# A nanobody against a Tupanvirus putative orfan

A surface that mixes charged side chains, aromatic rings and loop backbone poses a problem of chemical exchange: polar groups that give up water need new partners, while nonpolar groups need a close fit. Such a surface, spread over helices and loops, is the site considered here on a putative orfan protein from Tupanvirus. All structures and effects on binding are computed, and none has been tested by experiment.

Target, possibly one domain of the protein: MMHFENLSEEEIIENRDKICFSHLLNNRKLSVPTLEKLLGYINLKQTLITQDLTPEFVVNFVLNEEYQEEDDEKTITIDLILQHQKFCRDDILKLYNNN

Starting nanobody: QVQLQESGGGLVQAGGSLRLSCAASGSIFILYTIDWDRQAPGKQRELVATIDRFGSTNYADSVKGRFTISRDNAKNTVYLQMNSLKPEDTAVYYCNALRRLRSGSLVEYWGQGTQVTVSS

Computed backbone of the complex, before any changes:
Amino acid sequence: MMHFENLSEEEIIENRDKICFSHLLNNRKLSVPTLEKLLGYINLKQTLITQDLTPEFVVNFVLNEEYQEEDDEKTITIDLILQHQKFCRDDILKLYNNN
Amino acid sequence: QVQLQESGGGLVQAGGSLRLSCAASGSIFILYTIDWDRQAPGKQRELVATIDRFGSTNYADSVKGRFTISRDNAKNTVYLQMNSLKPEDTAVYYCNALRRLRSGSLVEYWGQGTQVTVSS
Repeated sequence: MMHFENLSEEEIIENRDKICFSHLLNNRKLSVPTLEKLLGYINLKQTLITQDLTPEFVVNFVLNEEYQEEDDEKTITIDLILQHQKFCRDDILKLYNNN
Repeated sequence: QVQLQESGGGLVQAGGSLRLSCAASGSIFILYTIDWDRQAPGKQRELVATIDRFGSTNYADSVKGRFTISRDNAKNTVYLQMNSLKPEDTAVYYCNALRRLRSGSLVEYWGQGTQVTVSS
């Protein structure tokens, strides 16, 4: 496991196969563009609890079954998301209706 | 649920060029490695070019230097630029989307194919 406290976001992406993301997500916040590049490496439930997301990220990835690999990710509800994020239900529902 | 649609095939003279497109519907493109495969009549399907989610590419020896794979994640599209075409490039060309889940399981989707015919 690499020491992630001092890595830039670019270095995190470059070393993604060597990083324990369970530890990283609990200890620092990453930008949404970096989180997108780390899809497939990061647990979506932990991500929604620990990171500042956008409504687009949530609709496109967190609530998208193609990205939900682990059992805890498959049980994520809109209510859980709203508990941990700054945006409201209408921000999410508007995007669902457009998709 | 991913649907892949190839386009850009057709009839071309030897030495000519074509650009194939593989458009994805659905919301998954950024996680997938995209391959172009081809199958000539009576032959087995063969890998032509691959591009991973981070843009790293690889090519079959028979097409190196003539074909270029690229991806546009904003458009959910992968391209195959085929230059200096030869009659032996004649085949149905398929795009394929593949990823490995954190569990180790593989997820794979195929397009319907597009015909490329290179006349001498």

Numbering is sequential along each chain, with no antibody scheme applied. Every edit is in the binder, and each mutant is made from the running best and compared with it.

## The binder's three loops

In CDR2, Phe54 to Leu decreases predicted affinity. The edit replaces an aromatic ring with a smaller, branched group. Neither the starting design nor this mutant can be placed reliably on the target, so contacts offer no explanation.

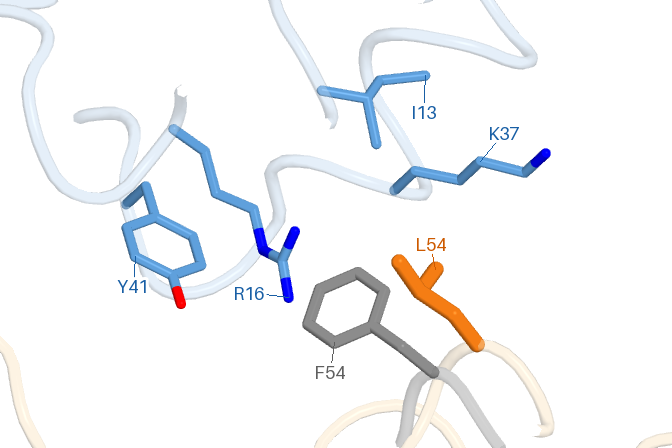
Phe54 to Leu near target Arg16, Lys37 and Tyr41, with the old side chain gray, the new one orange and target residues blue. Here and below, any dashes link polar atoms that lie close in one sampled model; the text counts only contacts that most of the models share.

Leu31 to Met in CDR1, together with Leu101 to Asn in CDR3, leaves predicted binding about level. Contacts can now be assigned: Met31 lies against target Leu39 and Tyr67, a reasonable setting for a nonpolar chain, and Asn101 grazes target Glu69. The edits are not carried forward.

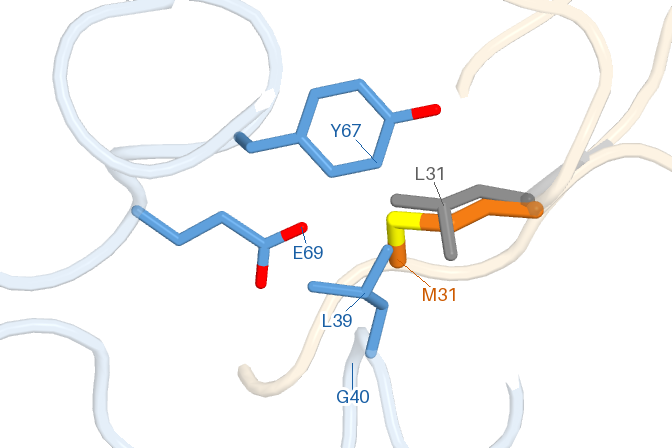
Leu31 to Met near target Leu39, Gly40, Tyr67 and Glu69.

With Ile28 to Arg and Arg102 to His, the mutant comes out behind in the prediction. CDR1 gains a positive charge and CDR3 largely loses one, but the binding geometry is too uncertain to blame either edit.

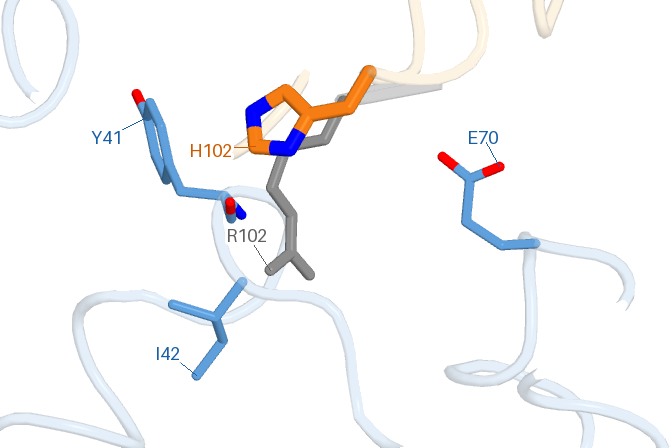
Arg102 to His near target Tyr41, Ile42 and Glu70, with the old binder overlaid on the new pose.

The predicted effect of Arg99 to Leu with Tyr109 to Leu is negative. Both replace hydrogen-bonding CDR3 side chains with hydrocarbon, though no dependable contacts are available to show whether that matters.

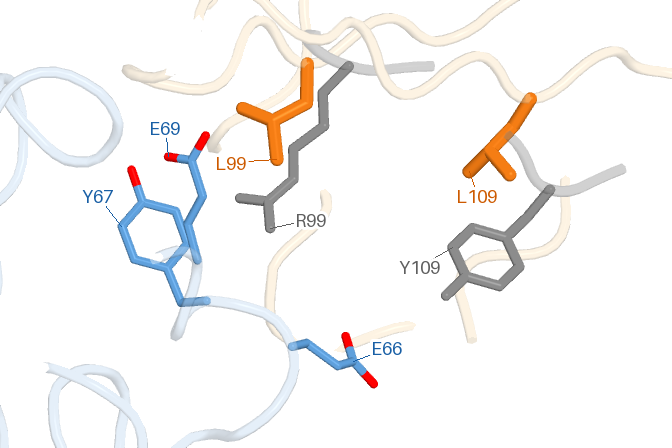
Arg99 to Leu and Tyr109 to Leu, with target Glu66, Tyr67 and Glu69.

Ser27 to Val with Leu31 to Lys is predicted to diminish binding. CDR1 loses a hydroxyl and takes on a charge, and the placement remains unresolved. The starting design is still the running best.

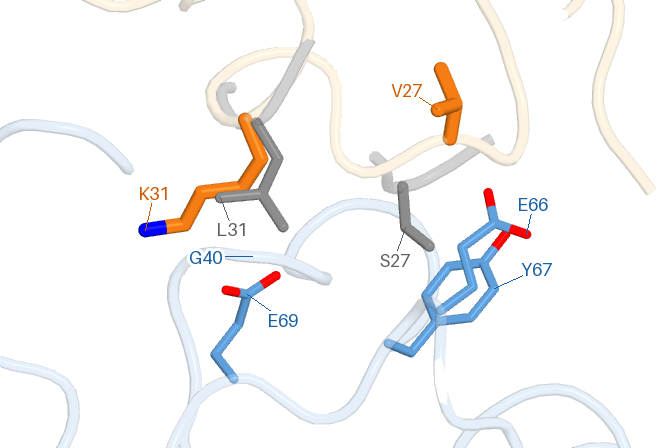
Ser27 to Val and Leu31 to Lys near target Gly40, Glu66, Tyr67 and Glu69, with the old binder overlaid on the new pose.

## The edges of the site

Predicted affinity increases with Ile30 to Arg in CDR1 and Ser105 to Glu in CDR3. The binder now has a defined position, with Arg30 forming a salt bridge to target Glu36 and resting against target Phe61. Arginine suits this pairing because it can reach an acid while laying its long chain along a ring. Glu105 makes no lasting contact, so Arg30 is the more plausible contributor, although the edits are not tested separately. Both enter the new running best.

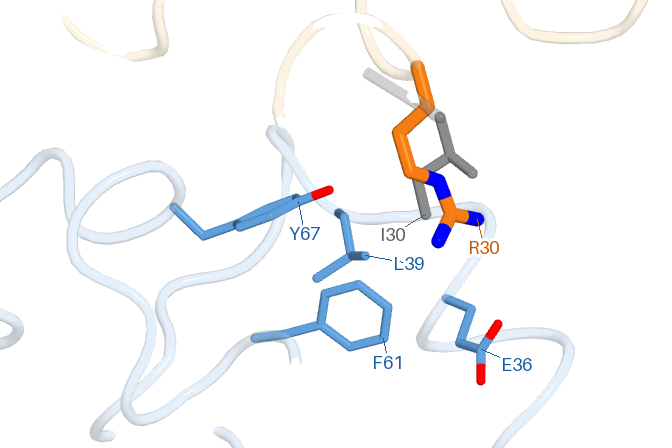
Ile30 to Arg near target Glu36, Leu39, Phe61 and Tyr67.

Leu101 to Phe makes the nanobody less likely to bind, by the model. Leu101 only brushes target Glu69, yet with phenylalanine the pose becomes uncertain. That light contact explains little, though a rigid ring may fit poorly here.

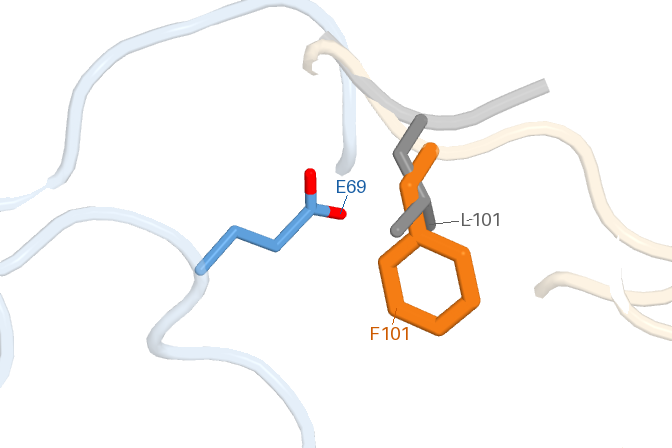
Leu101 to Phe beside target Glu69.

Phe54 to Leu, now on the background carrying Arg30 and Glu105, comes out behind in the prediction. Phenylalanine lies against target Arg16, while leucine touches both Arg16 and Lys37. Binder Asp52 also gains a salt bridge to Arg16, and binder Arg53 meets target Tyr41. These additions evidently do not compensate, perhaps because an aromatic face complements arginine's flat, charged end better than an aliphatic group does.

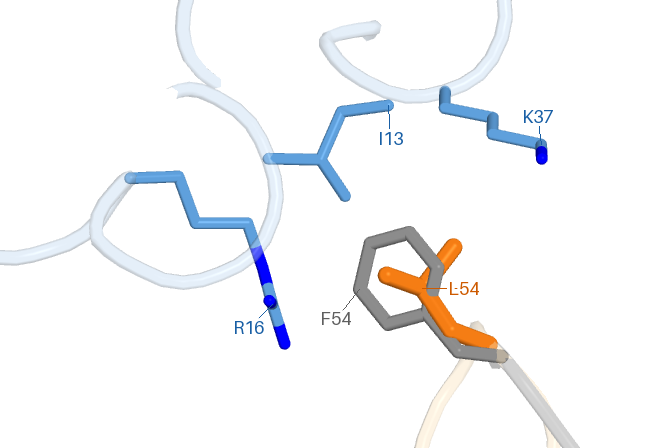
Phe54 to Leu near target Ile13, Arg16 and Lys37.

## The target's glutamate-rich stretch

Leu31 to Ile with Arg102 to Gly sharply decreases predicted affinity. In the running best, Leu31 sits against target Leu39 and Tyr67. Arg102 forms salt bridges to target Glu69, Glu70 and Glu73, hydrogen-bonds to the backbone of Gly40 and Ile42, and lies along Tyr41. Glycine can replace none of this side-chain chemistry, and the mutant has no reliable placement. Losing the arginine is the likelier cause, but the altered branching at position 31 may contribute.

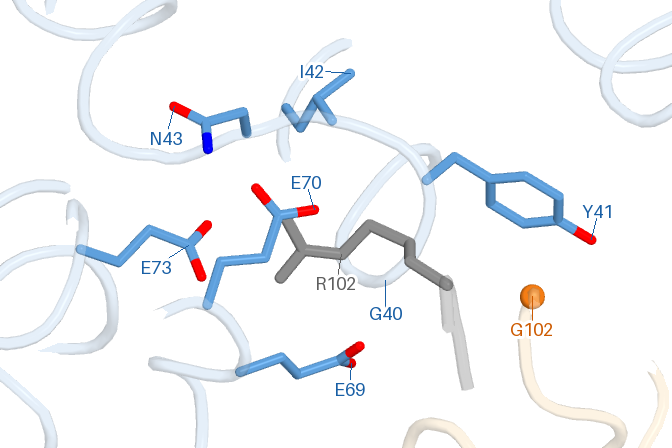
Arg102 to Gly near target Gly40, Tyr41, Ile42, Glu69, Glu70 and Glu73, with the mutant overlaid on the earlier pose.

Ser27 to Gly with Arg99 to Asn has a strongly negative predicted effect. Ser27 hydrogen-bonds to target Asn64 and Glu66, its backbone bonds to Glu66 and Tyr67, and Arg99 forms a salt bridge to target Glu69. The mutant lacks both the hydroxyl and the charge and has no settled pose. Either loss, or both, could be responsible.

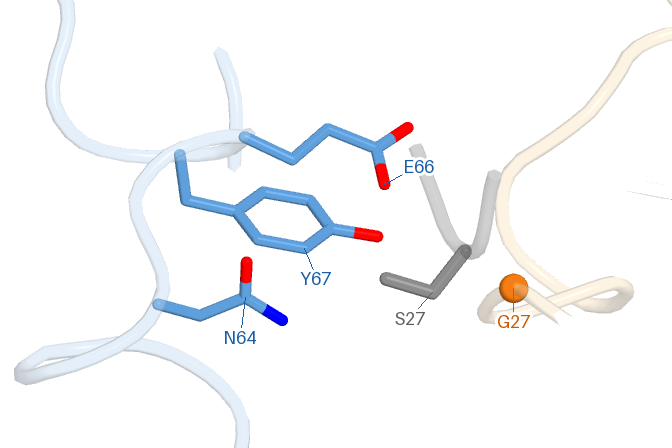
Ser27 to Gly near target Asn64, Glu66 and Tyr67.

The combination of Leu101 to Tyr and Arg102 to Tyr falls far behind in the prediction. A neutral ring cannot reproduce Arg102's salt bridges to the target glutamates, and position 101 again receives an aromatic group next to Glu69. Both may contribute to the loss of a defined complex.

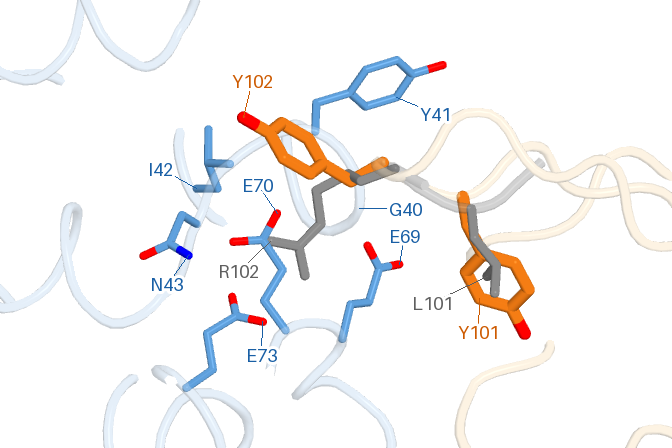
Leu101 to Tyr and Arg102 to Tyr near target Gly40, Tyr41, Ile42, Glu69, Glu70 and Glu73.

Ser27 to Val, made alone, is predicted to diminish binding. Valine's side chain cannot hydrogen-bond to target Asn64 or Glu66, and the docking becomes uncertain. This isolates position 27 and suggests that its small polar group helps to seat CDR1.

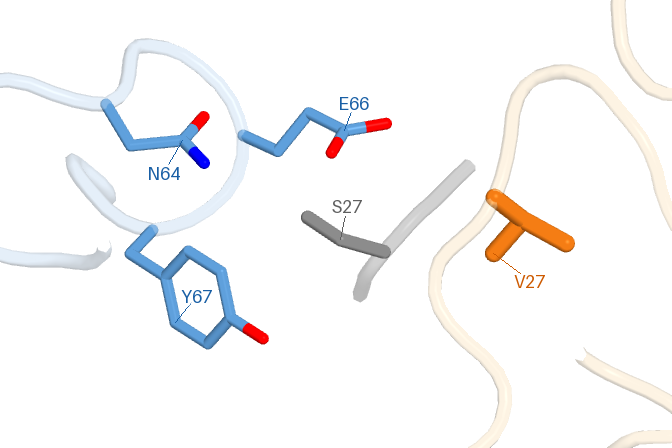
Ser27 to Val near target Asn64, Glu66 and Tyr67, with the mutant overlaid on the earlier pose.

## CDR2 and the surface around target Lys37

Predicted affinity decreases with Arg53 to Thr. Arginine hydrogen-bonds to the backbone of target Lys37 and Leu39, where a helix gives way to a loop and carbonyl groups can be exposed. Threonine is probably too short to reach them, and the mutant cannot be positioned with confidence.

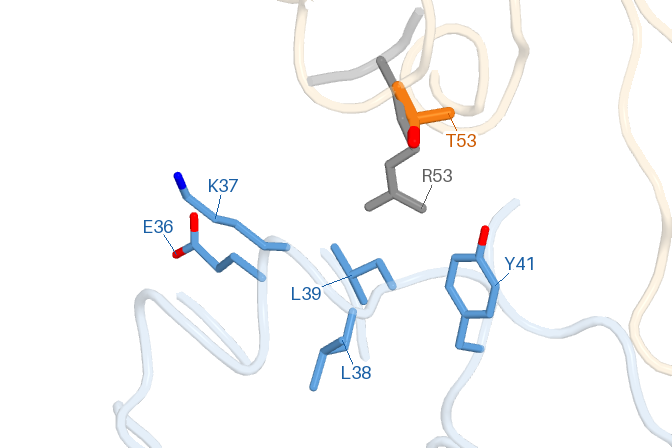
Arg53 to Thr near target Glu36, Lys37, Leu38, Leu39 and Tyr41.

With Ser27 to Gly and Phe54 to Met, the binder is much less likely to bind, by the model. The edits remove the hydroxyl that serves target Asn64 and Glu66 and the ring that meets target Arg16, and no clear pose remains. The result agrees with earlier substitutions at both positions without apportioning the loss.

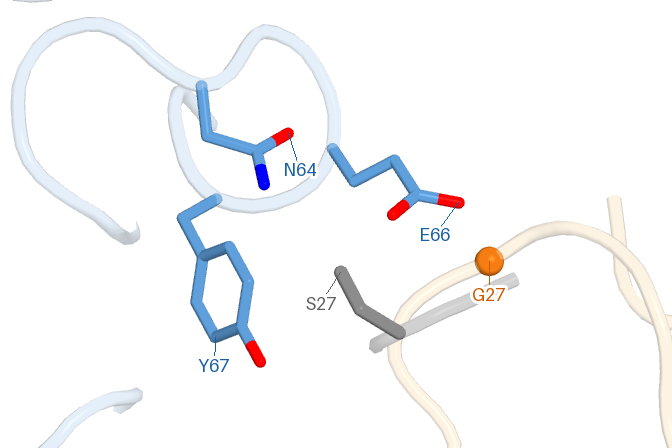
Ser27 to Gly near target Asn64, Glu66 and Tyr67, with the mutant overlaid on the earlier pose.

Phe54 to Tyr with Leu98 to Lys is predicted to boost binding. Tyr54 keeps the ring against target Arg16, extends the contact to Lys37, and adds hydrogen bonds to Arg16 and the Lys37 backbone. Position 98, in CDR3, has no persistent target contact with either side chain. The added hydroxyl is therefore the more evident explanation, although an indirect contribution from Lys98 cannot be excluded. This mutant becomes the running best.

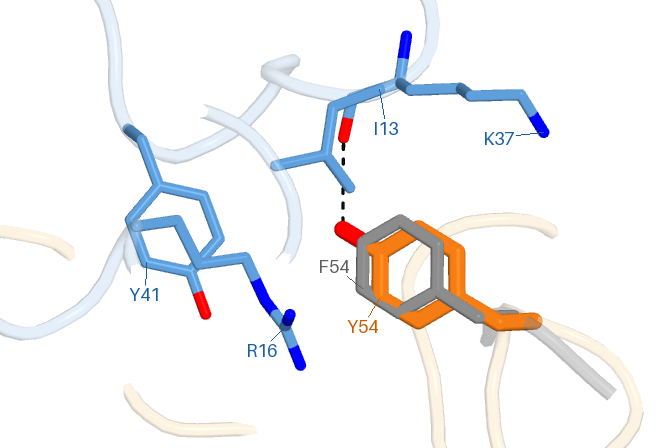
Phe54 to Tyr near target Ile13, Arg16, Lys37 and Tyr41.

## Along CDR1

The predicted effect of Gly26 to Val with Ser27 to Asn is negative. Position 26 loses its slight touch on target Glu66, position 27 loses its hydrogen bonds, and binder Ile28 leaves Glu66 and Tyr67. New contacts from binder Arg30 to target Tyr67 and from Leu101 to Glu69 do not make up the difference. Asparagine may be too large for serine's place, or valine may restrict a backbone shape that glycine allows.

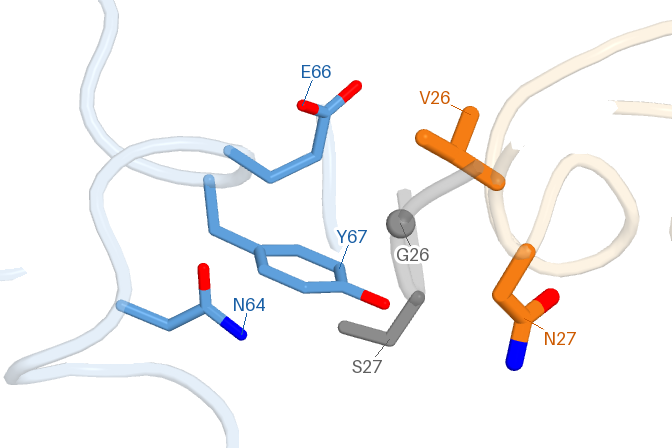
Gly26 to Val and Ser27 to Asn near target Asn64, Glu66 and Tyr67.

Tyr32 to Leu comes out ahead in the prediction and is carried forward. Neither residue holds a contact with the target, so the effect appears indirect, possibly through a resettling of the loops. Binder Arg30 gains contact with target Tyr67, Arg99 hydrogen-bonds to the Glu66 backbone, and Leu101 presses against Glu69. Arg102 gives up its hydrogen bond to the Ile42 backbone.

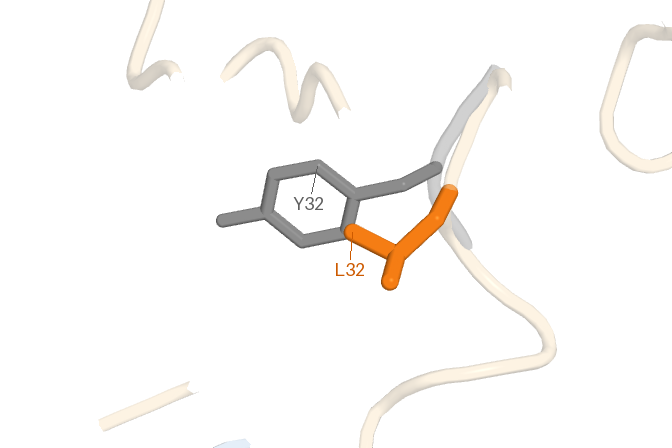
Tyr32 to Leu, with no target residue near enough to be drawn.

## The assembled interface

The best design overall carries Ile30 to Arg, Tyr32 to Leu, Phe54 to Tyr, Leu98 to Lys and Ser105 to Glu. It comes out far ahead of the starting design in the prediction, although confidence in its modeled interface is only moderate.

Final nanobody: QVQLQESGGGLVQAGGSLRLSCAASGSIFRLLTIDWDRQAPGKQRELVATIDRYGSTNYADSVKGRFTISRDNAKNTVYLQMNSLKPEDTAVYYCNAKRRLRSGELVEYWGQGTQVTVSS

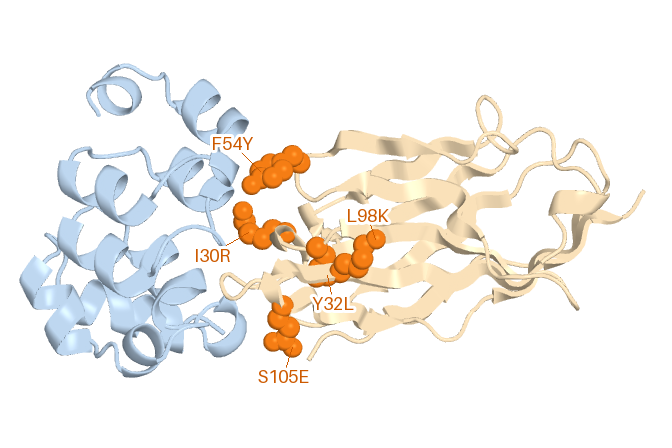
The final complex, with the target pale blue, the binder pale orange and side chains that differ from the start as orange spheres.

## What this target wants

The predictions favor arginines facing the target's acids: binder Arg102 at Glu69, Glu70 and Glu73, Arg99 at Glu69, and Arg30 at Glu36. Each of these positions is changed only alongside another edit, so their individual weights remain inferred.

Single edits support a small hydroxyl-bearing residue at binder position 27, for target Asn64 and Glu66, and a long hydrogen-bond donor at 53, for the backbone of Lys37 and Leu39. Position 54 appears to need an aromatic ring against target Arg16, preferably tyrosine, which in the final model still hydrogen-bonds to the Lys37 backbone. Binder Ile28 and Leu31 supply nonpolar contact around target Tyr67, and just off the interface, leucine is favored over tyrosine at 32.

The predictions argue against removing the interface arginines, replacing Ser27, putting a nonaromatic residue at 54 or introducing a ring at 101. Extra contacts do not by themselves improve predicted binding, particularly when they come at the expense of a well-matched side chain.